# Reading a nanobody interface, substitution by substitution

The surface this nanobody covers on a bacterial metal-sulfur cluster assembly factor is largely helical, with acidic side chains beside a hydrophobic patch. All structures and effects here come from computational prediction and may differ from real binding.

Target sequence: MRMRRDLKNIDDPIIKDILDLLIPIQDPELGLSIVDLGLVYDIRYDLDKKELEIDVTLTTPYCPWGDAMLNQIEEAVKGYKGFQKVSVNVVWDPPYNPMEMAEDYIKEMIGLY

Starting nanobody: QVQLQESGGGLVQAGGSLRLSCKASGITLSDYVTTWYRQAPGKERELVALITSTGFTLTVDSVKGRFTISRDNVQNTVYLEMNNLKPEDTAVYYCNANSVRRRENYWGQGTQVTVSS

Folding the sequences together gives this model.
């Protein structure tokens, strides 16, 4: 079972760059950054094999635009550091909880207090 | 107090060039991802280019080869060099600085770019 990592506190320049590349990508229903919403659960890479895996969740399992968001994530990191195999995985565990996972200003914007 | 000041916009004829600047005070831009967005009237704000805290750059396909983003750490300024400008590049251009680690997100007020004929 894959776990959600605290990526924002990991001191790894590759993880920092990948998060930076993902910031402009928006959740299609909310129109807010998938990074600031806390939807990026994990980033794993292997420089020798040139493989990159990104685990994300969706705000709802019935989101019809989820494939487009996954394509945007893949395109944003394509070619970074010579990675040749990029996998974007949708994961559901732990269940998304914006009270725990989203940035404070996001909670105010979507009405969570 | 944090401020991002965009400058360098203006009126230019198609095929011309401009260089936009985003000068920061109150933060050090090399700790942030700095992004240029643009918004044309009646359209949604869209990504143009970004430079990561480590200096990696990305430009969108519609401006690739024409626009270049760079950062000067001494001047604490991010630039957008725009060449071979087209009327469809007409928009207000916004600078954004975001740090996931610091949980900070700042916007400038925008600078108008108008490309005629």
């Amino acid at each position: 079972m894959r776990m959600r990592r605290d990526l924002k506190n990991i001191d790894d320049p590759i993880i920092k760059d990948i998060l930076d590349l993902l910031i402009p990508i928006q959740d299609p229903e909310l129109g807010l950054s998938i990074v600031d919403l806390g939807l990026v659960y994990d980033i794993r890479y292997d420089l020798d094999k040139k493989e990159l895996e990104i685990d994300v969740t969706l705000t709802t399992p019935y989101c019809p635009w989820g494939d487009a968001m996954l394509n945007q994530i893949e395109e944003a990191v394509k070619g970074y550091k010579g990675f040749q195999k990029v996998s974007v995985n949708v994961v559901w565990d732990p269940p998304y909880n914006p009270m725990e996972m989203a940035e404070d200003y996001i909670k105010e914007m979507i009405g969570l207090y | 107090q944090v401020q991002l000041q965009e400058s360098g916009g203006g009126l230019v004829q198609a095929g011309g060039s401009l260089r936009l600047s985003c000068k920061a005070s109150g933060i050090t831009l090399s700790d942030y991802v700095t992004t240029w967005y643009r918004q044309a009237p009646g359209k949604e704000r869209e990504l143009v280019a970004l430079i990561t805290s480590t200096g990696f750059t990305l430009t969108v396909d519609s401006v690739k080869g024409r626009f270049t983003i760079s950062r000067d750490n001494v001047q604490n300024t991010v630039y957008l060099e725009m060449n071979n400008l087209k009327p469809e590049d007409t928009a207000v251009y916004y600078c954004n600085a975001n740090s996931v680690r610091r949980r900070e997100n700042y916007w400038g007020q925008g600078t108008q770019v108008t490309v005629s004929s």

Numbering is sequential along each chain, without an antibody numbering scheme. Initially, the binder's CDR2 loop lies against target D17, D20 and L21, while CDR3 reaches I23 and E103. Each design alters the binder and is compared with the reference, the best design so far.

## Design 1: S53→R

Problem: What is the verdict on S53→R in CDR2?

Solution: It is predicted to be beneficial. Serine offers only a backbone hydrogen bond to target D20. Arginine keeps it, adds a salt bridge to D20 and packs against both D20 and K16. Pairing with the acid probably helps, and binder R101 also loses an unfavorable approach to target K16. This becomes the reference.

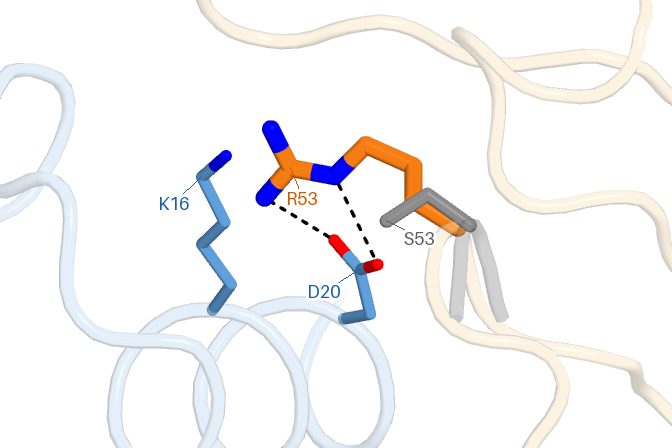
S53→R beside target K16 and D20, with the old side chain gray, the new one orange and target residues blue. Each close-up shows one of several predicted models, with close polar atoms joined by dashes; the text follows the consensus of the predictions, so the two can differ.

## Design 2: R101→T

Problem: Should R101→T in CDR3 be considered a gain-of-binding variant?

Solution: No, predicted binding is about level. Arginine only grazes target K8 and N9, and threonine grazes K8, so there seems little to lose. Binder V33 slips off target I23 without evident cost. The reference stands.

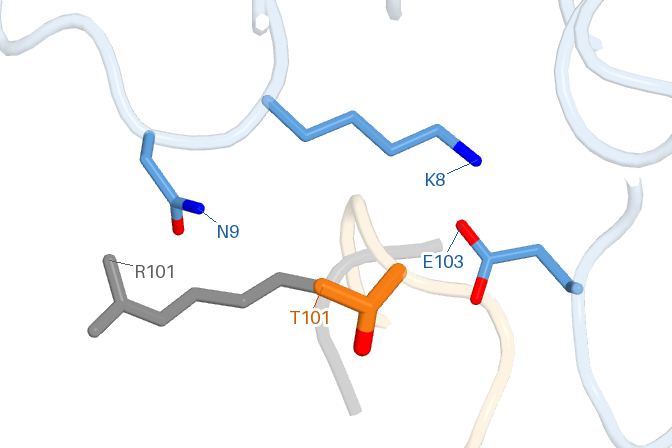
R101→T with target K8, N9 and E103.

## Design 3: L50→Q and R103→S

Problem: Could L50→Q in CDR2, with R103→S in CDR3, boost affinity?

Solution: No, the pair is expected to reduce it. Glutamine keeps leucine's contact with target P24 but exchanges L21 packing for a hydrogen bond to the D20 backbone. Serine hydrogen-bonds to target E103, where arginine packs. Lost hydrophobic contact may matter, but neither substitution is isolated.

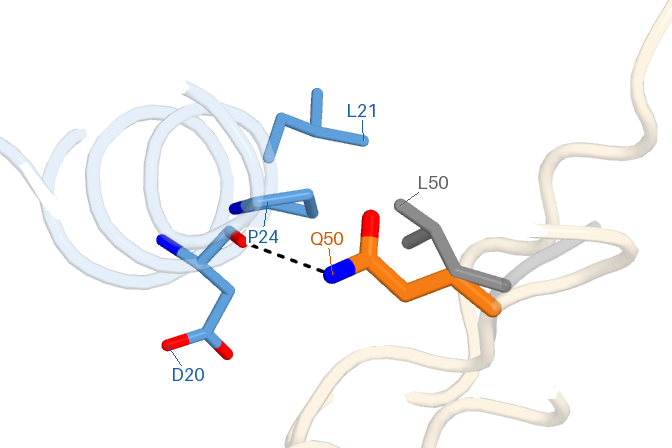
L50→Q with target D20, L21 and P24.

## Design 4: T54→H and F56→I

Problem: What is the verdict on T54→H plus F56→I, both in CDR2?

Solution: The prediction is strongly detrimental. Histidine keeps the hydrogen bond to target D17 but loses threonine's packing on P13 and D17. Isoleucine retains target Y80 but touches D17 instead of L21. Binder L50 also leaves L21, and binder T52 leaves D17. New framework contacts with target P24 evidently fail to compensate.

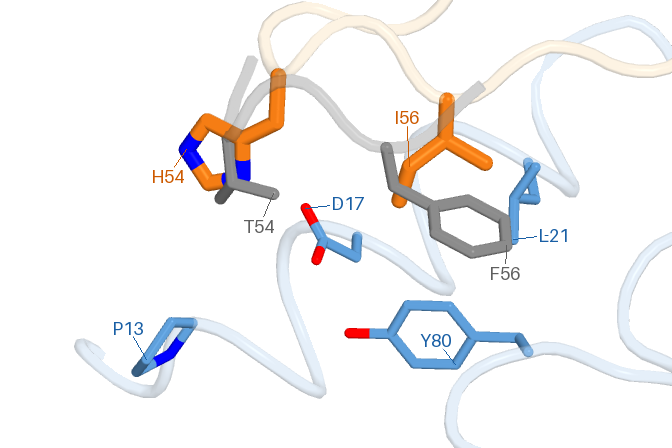
T54→H and F56→I with target P13, D17, L21 and Y80.

## Design 5: R101→W

Problem: Does R101→W count as a gain-of-binding variant?

Solution: No, it loses predicted binding. Tryptophan packs against target K8 and L19 and hydrogen-bonds to the K8 backbone, exceeding arginine's glancing contact. However, binder R53 and T54 lose packing on target D20 and P13, respectively. Accommodating the bulky ring may disturb CDR2.

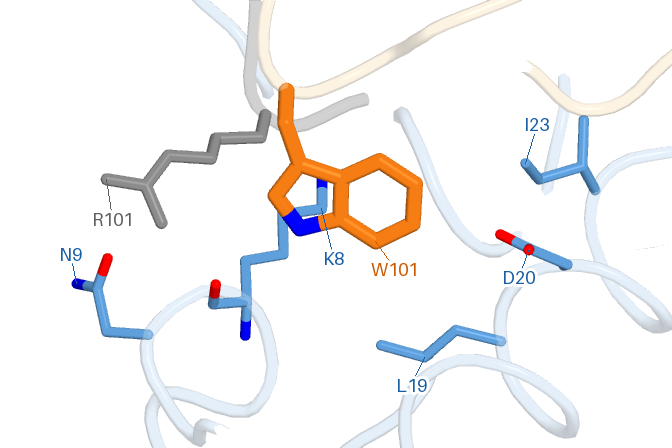
R101→W with target K8, N9, L19, D20 and I23.

## Design 6: F56→M

Problem: Could F56→M strengthen binding?

Solution: No, predicted binding falls sharply, with no reliable placement of the binder. Phenylalanine rests against target L21 and Y80. Methionine is also hydrophobic but is flexible, suggesting that a flat, rigid ring matters here.

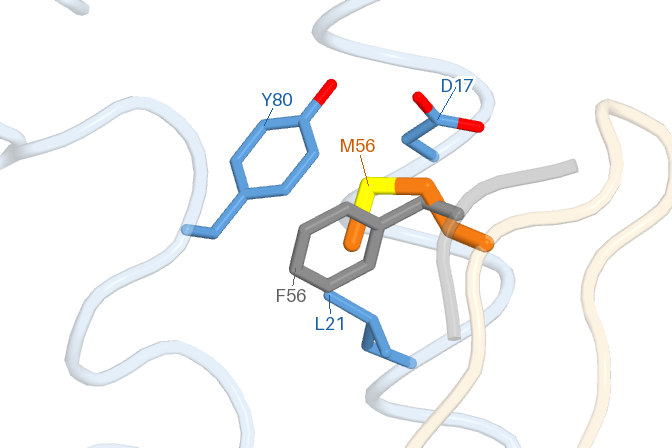
F56→M with target D17, L21 and Y80.

## Design 7: T52→R and R103→L

Problem: How do T52→R in CDR2 and R103→L fare together?

Solution: They are predicted to be highly detrimental, leaving the binding geometry uncertain. In the reference, T52 hydrogen-bonds to target D17 and nestles against D17, D20 and L21, while R103 touches target E103. Arginine may overfill threonine's space, though either substitution could be responsible.

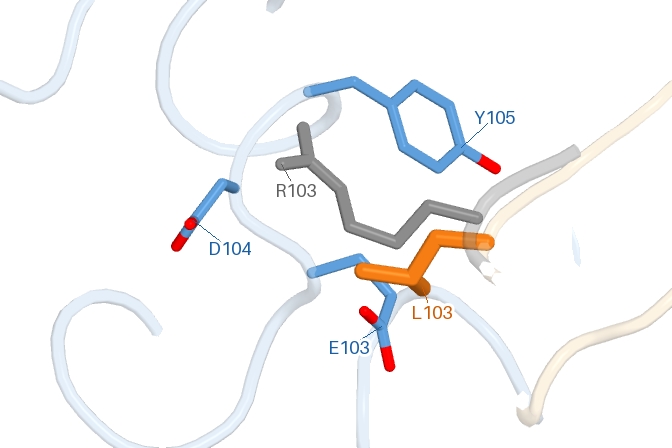
R103→L laid onto the earlier design's pose, with target E103, D104 and Y105.

## Design 8: R53→N and L58→S

Problem: Should R53→N with L58→S, both in CDR2, be considered a gain of binding?

Solution: No, the model predicts a large loss and finds no convincing complex. Asparagine cannot form arginine's salt bridge to target D20, and serine lacks the hydrophobic bulk that leucine sets against target L21. Both losses could contribute.

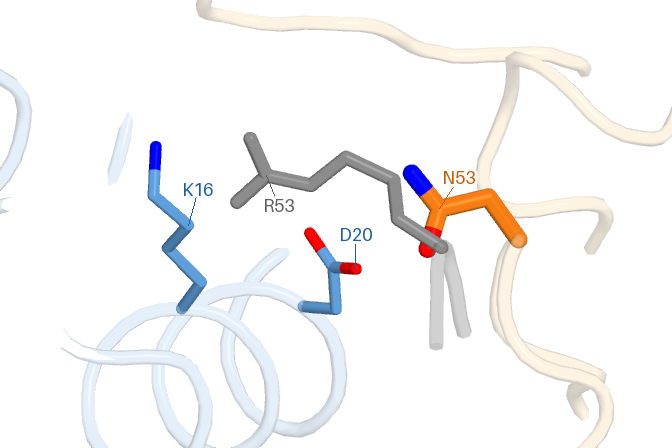
R53→N with target K16 and D20.

## Design 9: F56→I

Problem: Could F56→I alone raise affinity?

Solution: No, it likely lowers it in the model. Isoleucine again trades target L21 for D17 while keeping Y80, and binder T52 loses its hydrogen bond to D17. The branched chain seems a poor replacement for the ring. The drop is smaller than in design 4, suggesting that T54→H adds harm there.

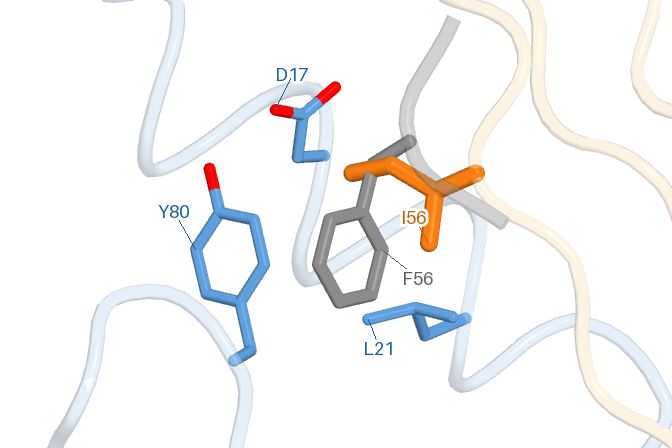
F56→I with target D17, L21 and Y80.

## Design 10: L50→K

Problem: What is the verdict on L50→K?

Solution: It is predicted to be very detrimental, and no dependable pose emerges. Leucine covers target L21 and P24. Lysine would probably bury a charge against these nonpolar residues, at the cost of shedding its surrounding water.

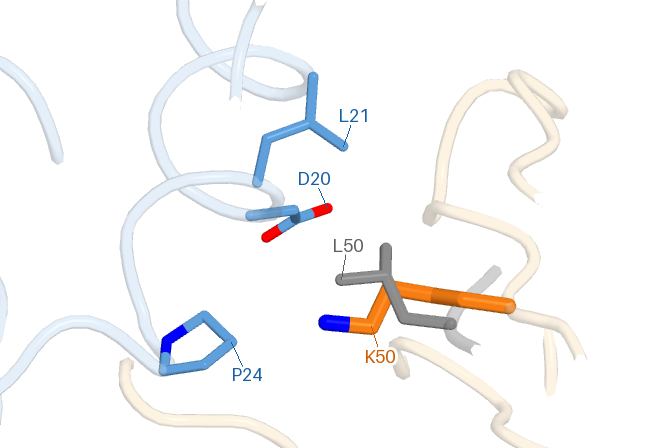
L50→K with target D20, L21 and P24.

## Design 11: T54→R and R103→W

Problem: Is T54→R with R103→W a gain-of-binding variant?

Solution: No, it is predicted to be roughly neutral. R54 keeps threonine's packing on target P13 and D17, adding a D17 salt bridge and a hydrogen bond to the P13 backbone. W103 packs on target Y105 instead of E103. Binder T52 and V100 each lose some packing, so gains and losses may cancel. Design 1 remains the reference.

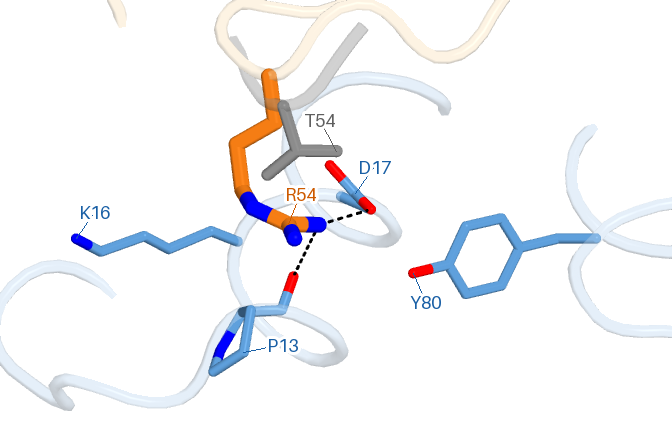
T54→R with target P13, K16, D17 and Y80.

## Design 12: L50→R and L58→N

Problem: Could L50→R with L58→N improve affinity?

Solution: No, expected affinity drops steeply, and the model cannot settle on a pose. Both leucines touch target L21, and L50 also covers P24. Charged and polar replacements plausibly suit this patch poorly, although their shares of the loss are unknown.

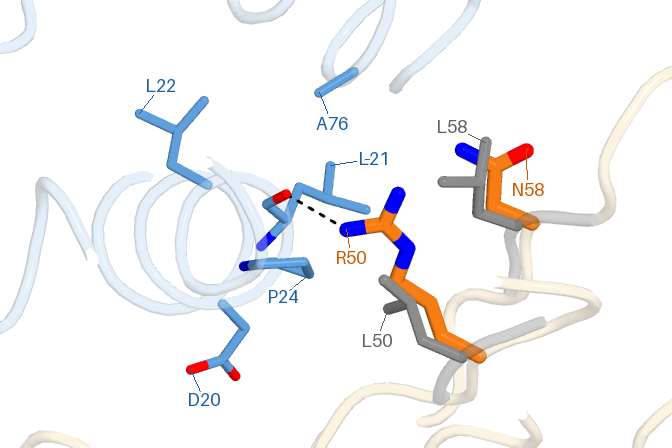
L50→R and L58→N with target D20, L21, L22, P24 and A76.

## Design 13: V33→H and L58→W

Problem: What is the verdict on V33→H in CDR1 with L58→W?

Solution: The pair is predicted to be severely detrimental, with no trustworthy complex. Valine fits against target D20 and I23, and leucine against L21. Either larger ring might crowd the interface.

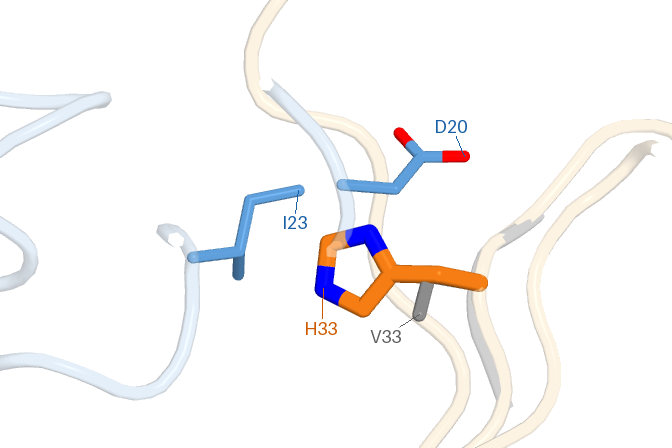
V33→H laid onto the earlier design's pose, with target D20 and I23.

## Design 14: R53→H

Problem: Should R53→H be classed as a gain of binding?

Solution: No, predicted binding is far weaker and the pose unresolved. Histidine, shorter and mostly uncharged, is unlikely to reproduce arginine's salt bridge to target D20. Yet the original serine holds a pose without that bridge, so the ring's shape may also interfere.

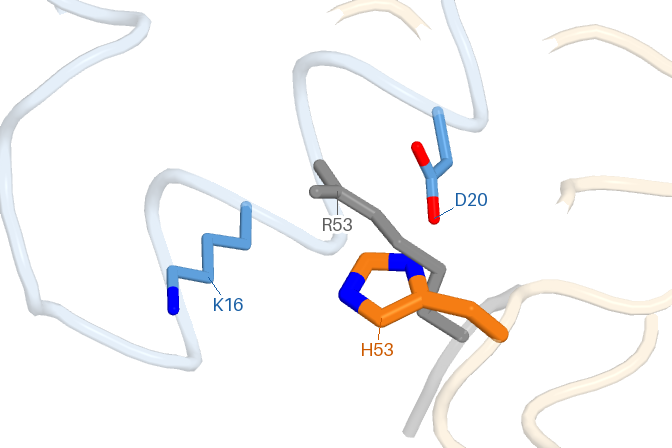
R53→H with target K16 and D20.

## Design 15: V33→N

Problem: Could V33→N tighten binding?

Solution: No, it is expected to weaken binding greatly, and the binder's position becomes uncertain. Valine packs against target D20 and I23. Asparagine is only a little larger, so placing a polar amide against I23 is a plausible cause.

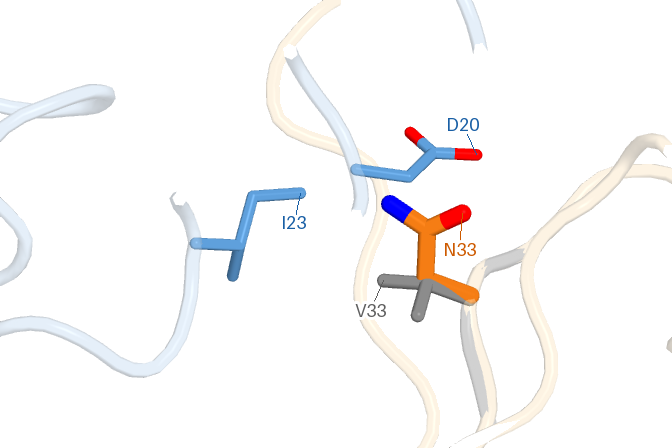
V33→N laid onto the earlier design's pose, with target D20 and I23.

## Design 16: T54→S and F56→Y

Problem: What is the verdict on T54→S with F56→Y?

Solution: The prediction is beneficial. Serine keeps the hydrogen bond to target D17 while giving up packing on P13 and D17. Tyrosine preserves the aromatic contact with target L21 and Y80. No new contact explains the gain, and neither substitution can be credited alone. Both carry forward into the new reference.

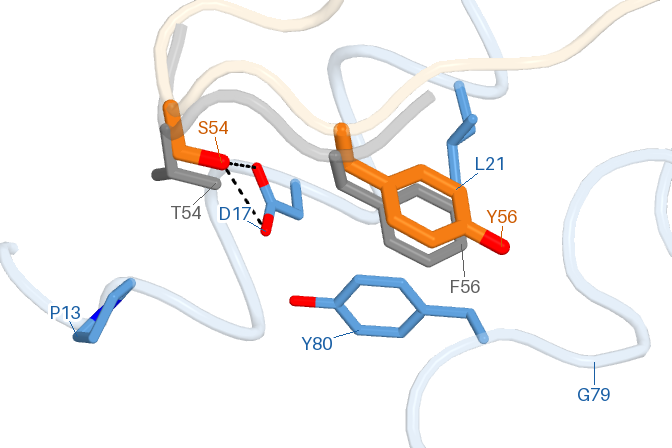
T54→S and F56→Y with target P13, D17, L21, G79 and Y80.

## Design 17: Y56→T

Problem: Does Y56→T qualify as a gain-of-binding variant?

Solution: No, the model expects a loss. Threonine keeps target Y80 and hydrogen-bonds to D17, but loses L21. Binder L58 gains contact with target A76, yet this apparently cannot make up for the missing ring.

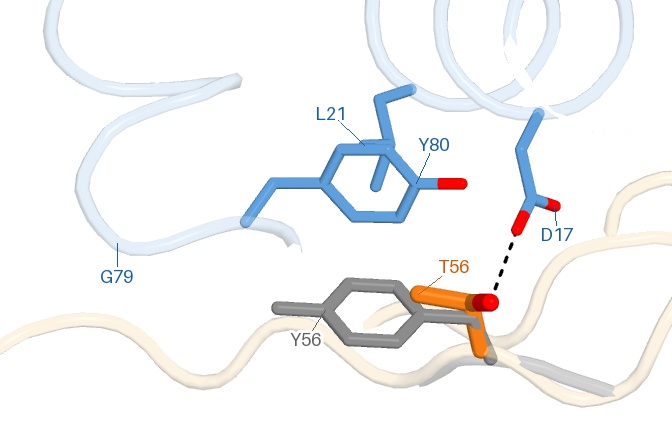
Y56→T with target D17, L21, G79 and Y80.

## Design 18: N98→R

Problem: Could N98→R in CDR3 boost affinity?

Solution: Yes, a large boost is predicted. Arginine keeps asparagine's packing on target I23 and replaces its hydrogen bond to D36 with a salt bridge. Binder R101 also gains a salt bridge to target D6, a hydrogen bond to N9 and packing on E103. These charge pairings probably outweigh the packing lost by binder L50 and V100. This becomes the reference.

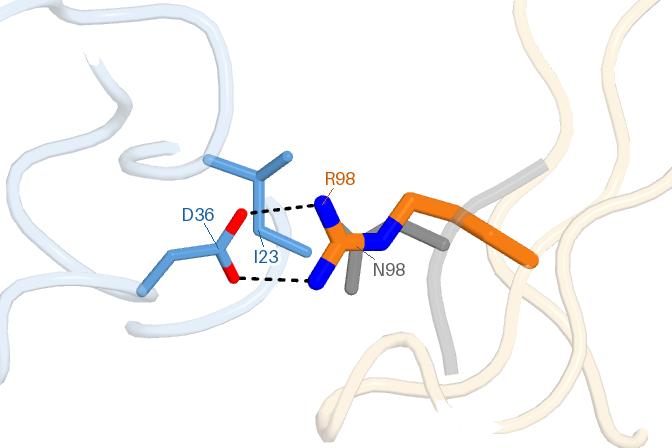
N98→R with target I23 and D36.

## What this target wants from a binder

Design 18 is the best overall, combining S53→R, T54→S, F56→Y and N98→R. Its interface is modelled with confidence, and its predicted binding far exceeds that of the start.

Final nanobody: QVQLQESGGGLVQAGGSLRLSCKASGITLSDYVTTWYRQAPGKERELVALITRSGYTLTVDSVKGRFTISRDNVQNTVYLEMNNLKPEDTAVYYCNARSVRRRENYWGQGTQVTVSS

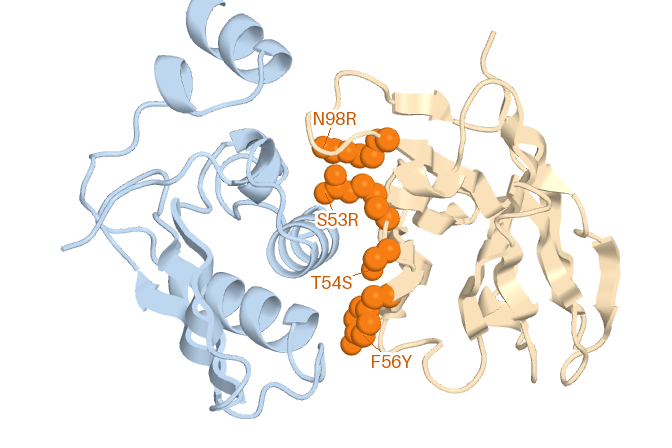
The whole final complex, with the target pale blue, the binder pale orange and side chains that differ from the start as orange spheres.

The predictions favor arginine at binder positions 53 and 98, paired with target D20 and D36. In the final model, binder R101 and R102 extend this charge matching to target D6, E103 and D36. Small hydroxyl side chains at binder 52 and 54 supply hydrogen bonds to target D17, though position 54 also accepts arginine in one combination.

Over the hydrophobic patch, the predictions favor an aromatic ring at binder 56 against target L21 and Y80, valine at 33 against I23, and leucines at 50 and 58 against P24 and L21, respectively. The evidence for 52 and 58 comes only from paired substitutions.

They argue against nonaromatic residues at binder 56, charge at 50, a polar amide at 33, histidine at 53 and tryptophan at 101.